# Antibody Fv recognition of a C2H2-type domain-containing protein

The target is a C2H2-type domain-containing protein from Methanomicrobiales.

Target sequence: MKAEQSDPKTHRPVVEIGTRESALCTICNVGTALERLHEVRKHVRGDHKRRLDDVAVVLRVVALEAQAMYAISDEEARAALRRERPGGG

Starting Fv, numbered sequentially along each chain: VH: QVQLQQSGPRLVRPSQTLSLTCAISGDSISSLGGFWSWIRQSPSRGLEWLGRTYILGRWRNYYAVSVKSRITVNPDTSRNQFTLQLNSVTPEDTALYYCARDELGDSLQLYFQYWGQGTLVTVSS VL: QSALTQPASVSGSPGQSITISCTGTSSDVGRIASVSWYQQHPDKAPKVLLYDVSKRPSGVSSRFSGSKSGNTASLTISGLQAEDQADYHCSSSEASSKTVFGGGTKLTVL

Predicted complex (target, then binder):
């Protein structure tokens, strides 16, 4: 029932955020973004590779913090990062 | 190249606060992907990670359970440094204290790539 | 007491290979997926040799290699040299929220 509350600053409904499941979803999404970034990196040269590597660092920090906030095990976080969860998670 | 220079008193009385500073050169304390840790070493306990701070939107702090009630790690962006404060020290806190910059690897692991020179802090009367 | 178990000492002769083990407990922190290895000479700060089990930072000799099997990580030093005589520490992190070290291993080069 919490999805009906609004965030006063954005005027959007507050949905079920800040759960262990949402953190796992964040890690999965970071994995997808990193995979796409890696493909682009193969086709760029010079200092553009460095810029892409900086983006990858930020993405990894986001995943690491999601893991830390919800005490997600390393095994579970790495599986989520690779999108290898049983049941298509 | 990142360099870490430590400073602070080497003798602290029991029940007082141990305070150390780590000055950073060659990098910004606010750099994305920068993690900043305090570690200590003693003959009885070996190497012991105490805590870390880093920025992701806001400053994040994580502390070892063994010292969590007594420790604070503070970033200081204006001086490009970070500090350790450990309250209510006892002789068990006597150790060689290091600051370190952690690096985040590809597989979401942290490791300590850059270390300060170390500061031997003795807690005694 | 350390959450990561290392032998207290190992020894080897110049030119030989030696292996130092690091075994985690059955806890999540004891899982070896994030093990890093550090070399520490007397009166010096530790220096990272390996991270993510087997990866070497720039400037670290290929004589240092790492592996993992189950809940045990291993550091192997090949072509042992006198300057390899030092203390060796393993470390494991659980995300950003917890880091532990092994008890350390003193390597003596005979």
């Amino acid at each position: 029932m919490k999805a009906e509350q609004s965030d006063p600053k954005t005027h959007r409904p507050v949905v079920e955020i800040g759960t262990r499941e949402s953190a796992l979803c964040t890690i999965c999404n970071v994995g997808t973004a990193l995979e796409r970034l890696h493909e682009v990196r193969k086709h760029v040269r010079g200092d553009h590779k460095r810029r892409l590597d900086d983006v990858a660092v930020v993405l990894r920090v986001v995943a690491l913090e999601a893991q830390a906030m919800y005490a997600i095990s390393d095994e579970e976080a790495r599986a989520a990062l690779r999108r290898e969860r049983p049941g298509g998670g | 190249q990142v360099q870490l220079q430590q400073s602070g008193p080497r003798l602290v009385r029991p029940s007082q606060t141990l305070s150390l500073t780590c000055a950073i050169s060659g990098d910004s304390i606010s750099s994305l992907g920068g993690f900043w840790s305090w570690i200590r070493q003693s003959p009885s306990r070996g190497l012991e990670w105490l805590g870390r701070t880093y920025i992701l939107g806001r400053w994040r702090n994580y502390y070892a359970v063994s010292v969590k009630s007594r420790i604070t790690v503070n970033p200081d962006t204006s001086r490009n440094q970070f500090t350790l404060q450990l309250n209510s020290v006892t002789p068990e806190d006597t150790a060689l204290y290091y600051c370190a910059r952690d690096e985040l690897g590809d597989s979401l692991q942290l490791y300590f790539q850059y270390w300060g020179q170390g500061t031997l802090v003795t807690v005694s009367s | 007491q350390s959450a990561l178990t290392q032998p207290a000492s190992v020894s080897g002769s110049p030119g030989q290979s030696i292996t130092i083990s690091c075994t985690g407990t059955s806890s999540d922190v004891g899982r070896i997926a994030s093990v890093s290895w550090y070399q520490q000479h007397p009166d010096k700060a530790p220096k990272v040799l390996l991270y993510d089990v087997s990866k070497r930072p720039s400037g670290v000799s290929s004589r240092f290699s790492g592996s993992k099997s189950g809940n045990t990580a291993s550091l192997t030093i090949s072509g042992l040299q006198a300057e390899d005589q030092a203390d060796y520490h393993c470390s494991s992190s659980e995300a950003s929220s917890k880091t532990v070290f092994g008890g350390g291993t003193k390597l003596t080069v005979l």

All structures and binding effects described here are computed predictions rather than measurements.

## 1. VH Y54F/R60V

In the starting design, the first incumbent, VH Tyr54 rests on target Val61 and hydrogen-bonds to target Glu65, while VH Arg60 forms a salt bridge with the same glutamate. The variant is predicted to weaken binding greatly and is dropped. It yields no reliable bound structure, but both mutations remove a polar partner of Glu65, a plausible cause.

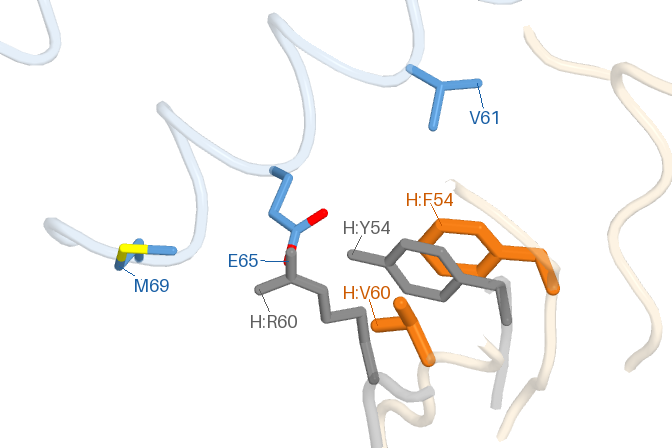
VH Y54F/R60V beside target Val61, Glu65 and Met69, with old side chains gray, new ones orange and target residues blue. In every panel, a dashed line is a polar contact in that particular model; the text goes by what most predictions agree on, which may be fewer bonds.

## 2. VH I29V/L56F and VL R31D

VH Leu56 lies against target Val61, Val62 and Glu65, VL Arg31 meets target Glu75, and VH Ile29 has no stable contact. Predicted binding is essentially unchanged, so the incumbent stays. VH Phe56 covers the same patch, while VL Asp31 leaves Glu75. Hydrogen bonds from VH Tyr62 to target Glu65 and from VH Gly105 to target Arg60 also disappear, so they may be dispensable or their loss offset.

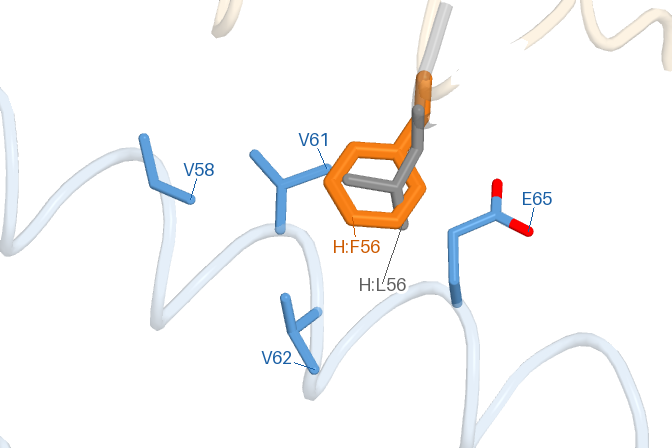
VH L56F with target Val58, Val61, Val62 and Glu65.

## 3. VH L32R/D106Y

VH Leu32 contacts target Val58, and VH Asp106 forms a salt bridge with target Arg60. Replacing both is predicted to weaken binding, and neither mutation is kept. The Fv shifts: VH Arg32 only grazes target Val57, and VH Tyr106 lies against the target arginine without balancing its charge. Either the lost hydrophobic contact or the lost ion pair could be responsible.

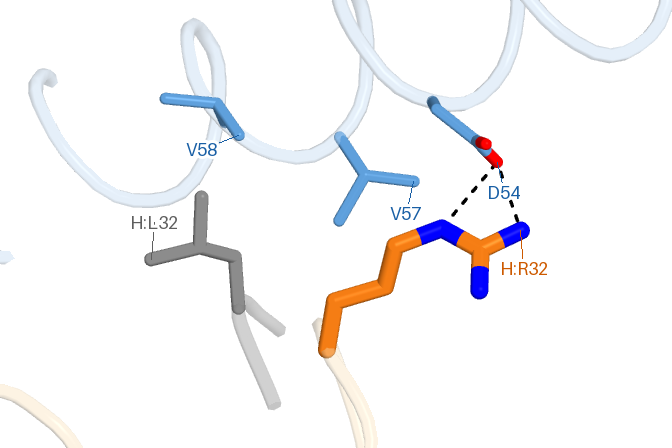
VH L32R with target Asp54, Val57 and Val58.

## 4. VL R31H/S97I

VL Arg31 rests against target Glu75, while VL Ser97 just reaches target Ala68. The variant is predicted to bind about as well as the incumbent, which remains. VL His31 keeps the Glu75 contact, and VL Ile97 settles onto target Leu64 and Ala68. VL Ser93 gains a hydrogen bond to target Asp74 as VH Ser107 loses one to target Arg78, so the changes may cancel.

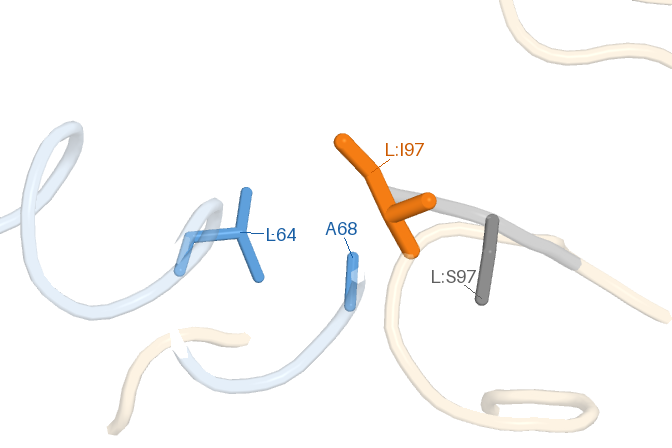
VL S97I with target Leu64 and Ala68.

## 5. VH Y54M/R60T/S107Y

VH Tyr54 and VH Arg60 both engage target Glu65, and VH Ser107 makes a backbone hydrogen bond with target Arg78. These mutations are predicted to weaken binding sharply and are discarded. The Fv cannot be placed with confidence. As in variant 1, Glu65 is deprived of its partners at VH 54 and 60, though the bulky VH Tyr107 may also contribute.

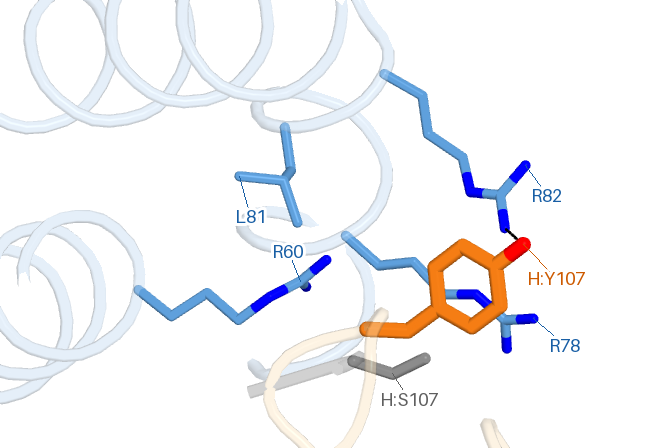
VH S107Y with target Arg60, Arg78, Leu81 and Arg82.

## 6. VH R60Y and VL E94N

VH Arg60 pairs with target Glu65, whereas VL Glu94 only brushes target Ala71, Ile72 and Asp74. A large weakening of binding is predicted, and the incumbent stands. Again no dependable complex emerges, even with VH Tyr54 intact. Loss of VH Arg60 is the feature shared with variants 1 and 5, which suggests that its salt bridge anchors the interface.

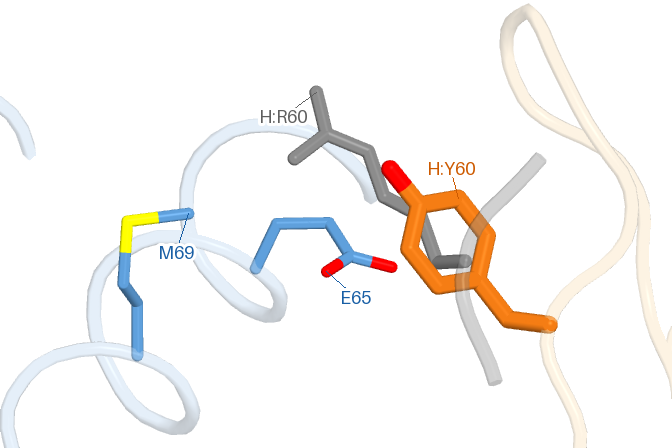
VH R60Y with target Glu65 and Met69.

## 7. VH S107K/Q109E and VL E94V

Target Arg78 has a backbone hydrogen bond with VH Ser107 and a faint contact with VH Gln109. VL Glu94 skims target Ala71, Ile72 and Asp74. The mutations leave predicted binding about level and are not adopted. VH Lys107 keeps the backbone bond, VH Glu109 forms a salt bridge with Arg78, and VL Val94 has no lasting contact. The new ion pair may do little more than repay the cost of stripping water from its charges.

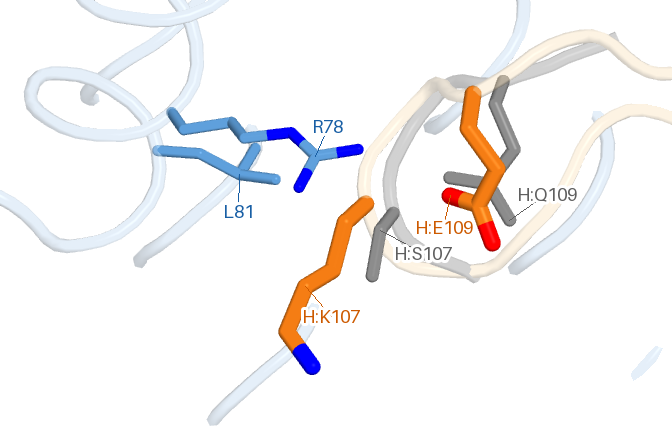
VH S107K/Q109E with target Arg78 and Leu81.

## 8. VH Y54F and VL A95S

VH Tyr54 touches target Val61 and hydrogen-bonds to target Glu65. VL Ala95 sits against target Leu64, Gln67 and Ala68. No appreciable change in binding is predicted, and the starting design remains the incumbent. VH Phe54 contacts Val61 and Glu65 without the hydrogen bond, VL Ser95 loses Leu64, and VL Arg31 gains a salt bridge to target Glu75. With VH Arg60 present, the tyrosine hydroxyl appears expendable in this setting.

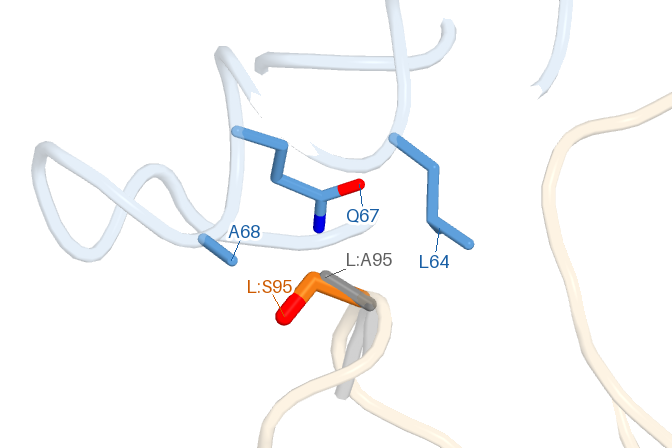
VL A95S with target Leu64, Gln67 and Ala68.

## 9. VH L56F/G105S and VL G30R

VH Leu56 covers target Val61, Val62 and Glu65, the backbone of VH Gly105 hydrogen-bonds to target Arg60, and VL Gly30 has no regular partner on the target. Together the mutations are predicted to strengthen binding, and the variant becomes the incumbent.

VH Phe56 keeps the leucine's partners, VH Ser105 only grazes target Arg60, and VL Arg30 makes no stable contact. The aromatic ring may cover the valines more fully, but L56F also appeared in the neutral variant 2, and the contacts do not identify the source of the gain.

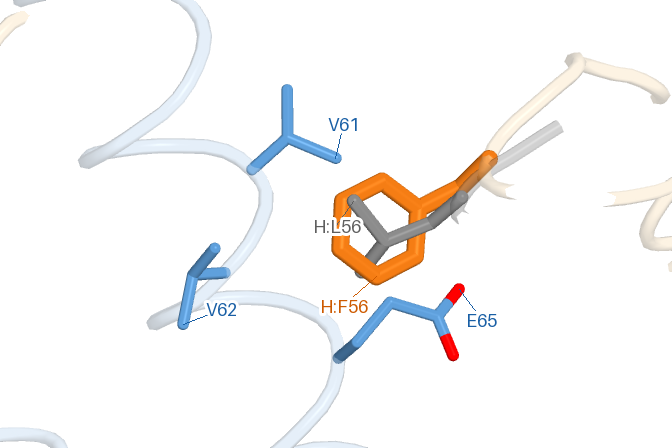
VH L56F with target Val61, Val62 and Glu65.

## 10. VH Y54F and VL A95K

In the new incumbent, VH Tyr54 lies against target Glu65 and hydrogen-bonds to it, while VL Ala95 contacts target Ala71. This pair of mutations is predicted to weaken binding and is set aside. VH Phe54 scarcely reaches Glu65, and VL Lys95 finds no steady partner. Since Y54F was tolerated in variant 8, the long, charged lysine is a reasonable suspect, although the hydroxyl may matter more in this background.

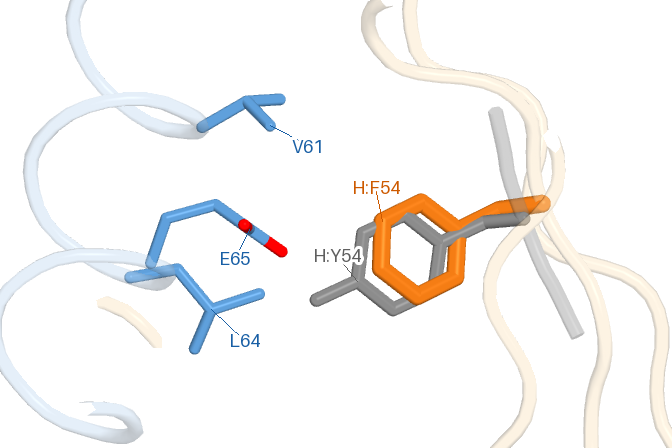
VH Y54F with target Val61, Leu64 and Glu65.

## 11. VH F56I and VL S93V/S96D

VH Phe56 spans target Val61, Val62 and Glu65. VL Ser93 lightly touches target Asp74, as VL Ser96 does target Ala68 and Ala71. The prediction is weaker binding, so the incumbent is retained. VH Ile56 contacts target Val58 and Val61 but gives up Val62 and Glu65, and both VL positions stay marginal. A β-branched side chain may lack the reach of leucine or phenylalanine, though its effect is not isolated.

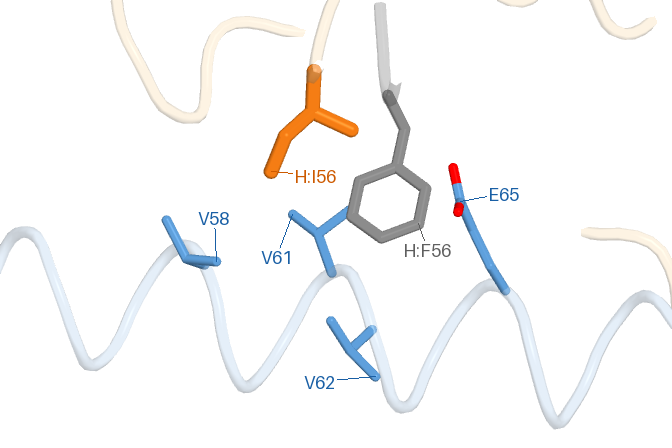
VH F56I with target Val58, Val61, Val62 and Glu65.

## 12. VH L104H and VL R31K

VH Leu104 nestles among target Arg60, Val61 and Leu64, and VL Arg31 now only skirts target Glu75. Computed binding hardly moves, and the variant is not carried forward. VH His104 trades Val61 for target Val57, keeps the other partners and adds a hydrogen bond to target Arg60. The site seems to accept a polar ring, perhaps because that bond compensates for reduced hydrophobic contact.

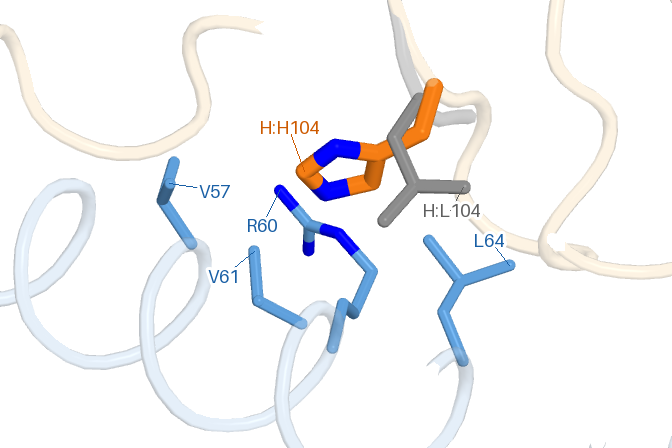
VH L104H with target Val57, Arg60, Val61 and Leu64.

## 13. VH L32F/L108G and VL E94Y

VH Leu32 meets target Val58, VH Leu108 fits against target Arg60, Ala63 and Leu81, and VL Glu94 brushes target Asp74. Binding is predicted to weaken greatly, leaving the incumbent in place. VH Phe32 and VL Tyr94 preserve their predecessors' contacts, but VH Gly108 no longer engages the target. Removing the leucine side chain probably uncovers a hydrophobic patch, the likeliest source of the penalty.

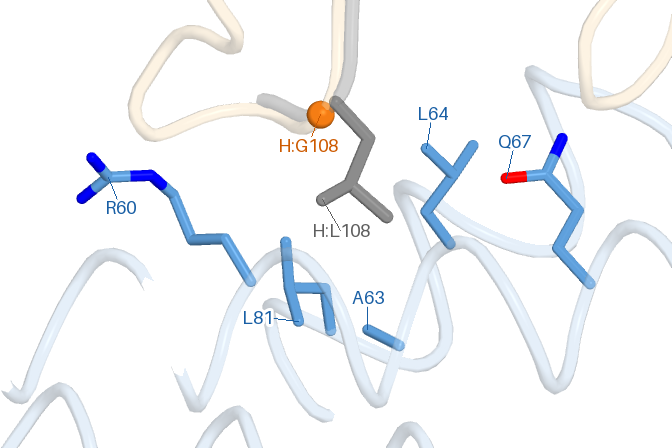
VH L108G with target Arg60, Ala63, Leu64, Gln67 and Leu81.

## 14. VH G33N/R60D/S105Q

VH Arg60 holds its salt bridge with target Glu65, while VH Gly33 and VH Ser105 make glancing contacts with target Val57 and target Arg60, respectively. The variant is predicted to weaken binding severely and is rejected. VH Asn33 rests on Val57 and VH Gln105 stays peripheral, but VH Asp60 puts a negative charge beside Glu65. Turning attraction into repulsion is the probable cause, consistent with the earlier replacements of this arginine.

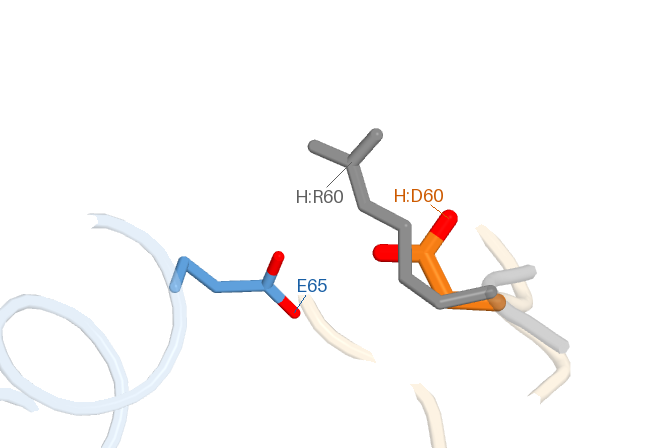
VH R60D with target Glu65.

## 15. VH L104R/D106S and VL A95V

VH Leu104 contacts target Arg60, Val61 and Leu64, VH Asp106 pairs with that arginine, and VL Ala95 touches target Ala71. Far weaker binding is predicted, and the incumbent is unchanged. There is no trustworthy bound model to inspect. Adding a positive charge near target Arg60 while removing its acidic partner would plausibly be unfavorable, though VL Val95 may play a part.

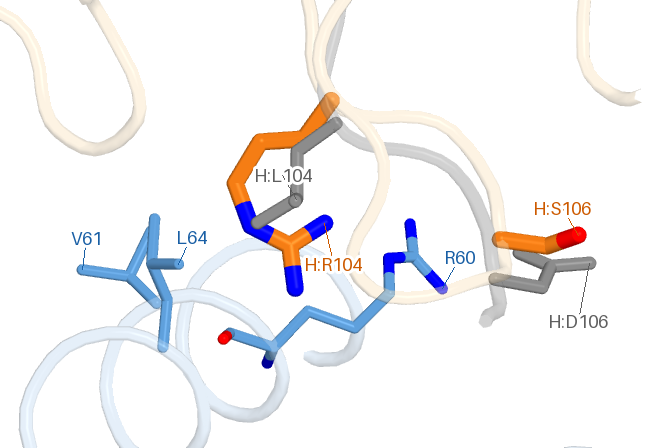
VH L104R/D106S with target Arg60, Val61 and Leu64.

## 16. VH G34S and VL S93K

VH Gly34 has no consistent target contact, and VL Ser93 only just reaches target Asp74. These mutations are predicted to strengthen binding, and both pass into the incumbent.

VL Lys93 lies along target Leu64, hydrogen-bonds to target Gln67 and forms a salt bridge with Asp74. Lysine suits such a site, with a hydrocarbon stem for the leucine and a charged tip for the polar groups. It probably drives the gain, although VH Ser34, still without a steady contact, could act on loop shape.

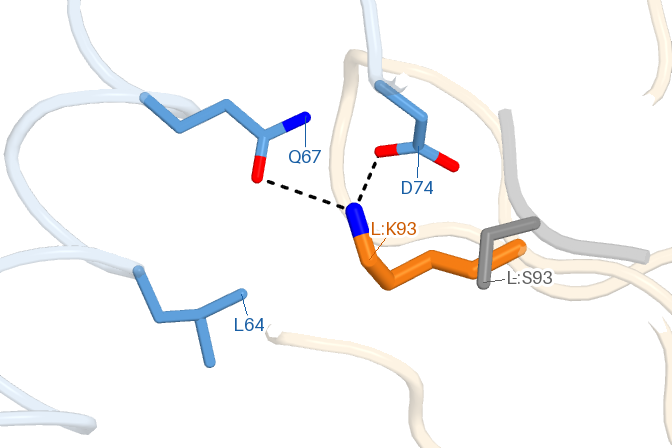
VL S93K with target Leu64, Gln67 and Asp74.

## 17. VH L32I/E103D/S107N

VH Leu32 now touches target Asp54 and Val58, VH Ser107 rests against target Arg78, and VH Glu103 has no stable contact. Binding is predicted to strengthen, making this variant the incumbent. VH Ile32 keeps Val58 but not Asp54, VH Asn107 makes a backbone hydrogen bond with Arg78, and VH Asp103 remains unengaged. Serine made the same kind of bond in the starting design, so the benefit may lie in loop positioning and cannot be assigned to one mutation.

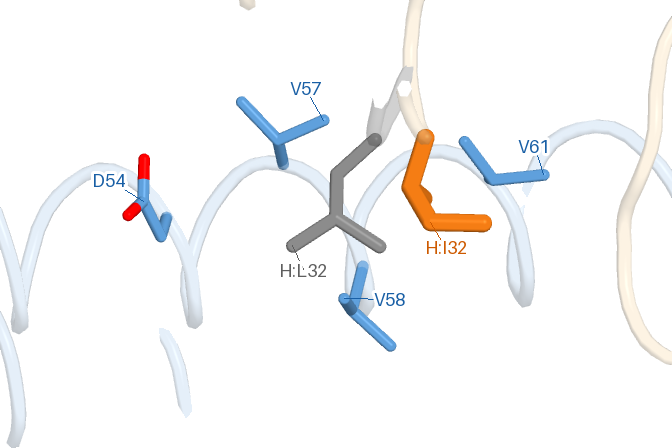
VH L32I with target Asp54, Val57, Val58 and Val61.

## 18. VH G33P and VL S34R/S97R

The original residues make only light contacts: VH Gly33 with target Val57 and Val61, VL Ser34 with target Arg78, and VL Ser97 with target Leu64 and Ala68. The variant is predicted to weaken binding and is not kept.

VH Pro33 meets target Val58, and VL Arg97 lies on Leu64 and Ala68. VL Arg34 forms a salt bridge with target Asp74 but also approaches the positive Arg78, which loses its bond with VH Asn107. That repulsion, along with VH Ile32 leaving Val58, may outweigh the added contacts.

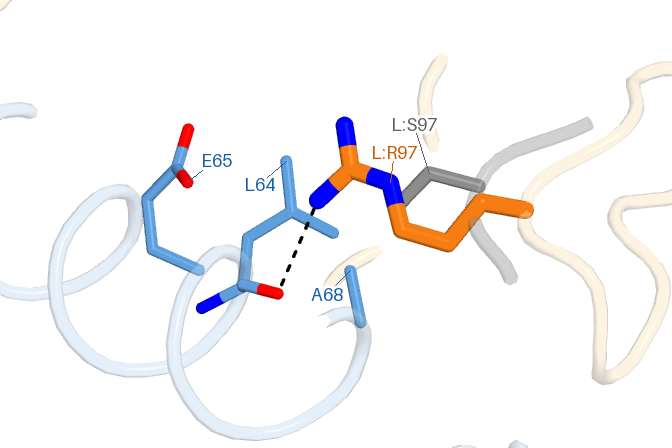
VL S97R with target Leu64, Glu65 and Ala68.

## The resulting design

Variant 17 is the best overall. It carries VH L32I/G34S/L56F/E103D/G105S/S107N and VL G30R/S93K, has a confidently modelled interface, and is predicted to bind far more strongly than the starting Fv.

Final sequence: VH: QVQLQQSGPRLVRPSQTLSLTCAISGDSISSIGSFWSWIRQSPSRGLEWLGRTYIFGRWRNYYAVSVKSRITVNPDTSRNQFTLQLNSVTPEDTALYYCARDDLSDNLQLYFQYWGQGTLVTVSS VL: QSALTQPASVSGSPGQSITISCTGTSSDVRRIASVSWYQQHPDKAPKVLLYDVSKRPSGVSSRFSGSKSGNTASLTISGLQAEDQADYHCSSKEASSKTVFGGGTKLTVL

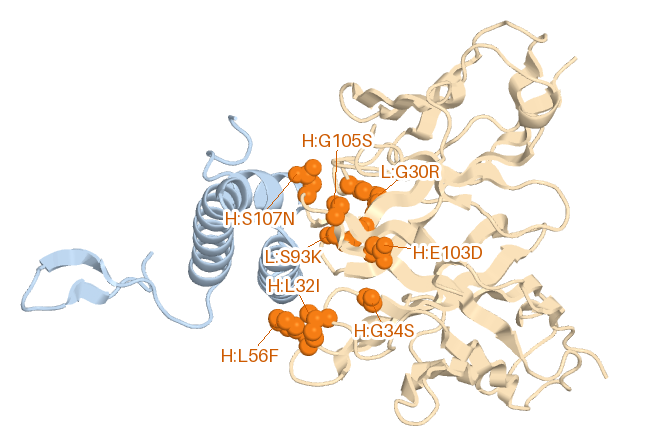
The final complex, with the target pale blue, the binder pale orange and side chains that differ from the start as orange spheres.

## What this target wants from a binder

The predictions favor positive side chains directed at target Glu65 and Asp74. Arginine at VH 60 serves Glu65, supported by VH Tyr54, and every variant lacking that arginine is predicted to bind far more weakly. Lysine at VL 93 serves Asp74 while also engaging target Leu64 and Gln67.

Across the target's helical face, the predictions favor hydrophobic residues: isoleucine or leucine at VH 32 for target Val58, phenylalanine or leucine at VH 56 for target Val61 and Val62, and leucine at VH 108 for target Ala63 and Leu81. VH 104 takes leucine, or histidine, against target Arg60 and Leu64. A small residue appears to suit VL 95, while VH 107 can bond to target Arg78 through the backbone with several different side chains.

The changes to avoid, each inferred from combined mutations, are a neutral or acidic residue at VH 60, glycine at VH 108, loss of the aspartate at VH 106, and arginine at VH 104 or VL 34, beside the target's own arginines. Additional contacts alone do not reliably improve predicted binding.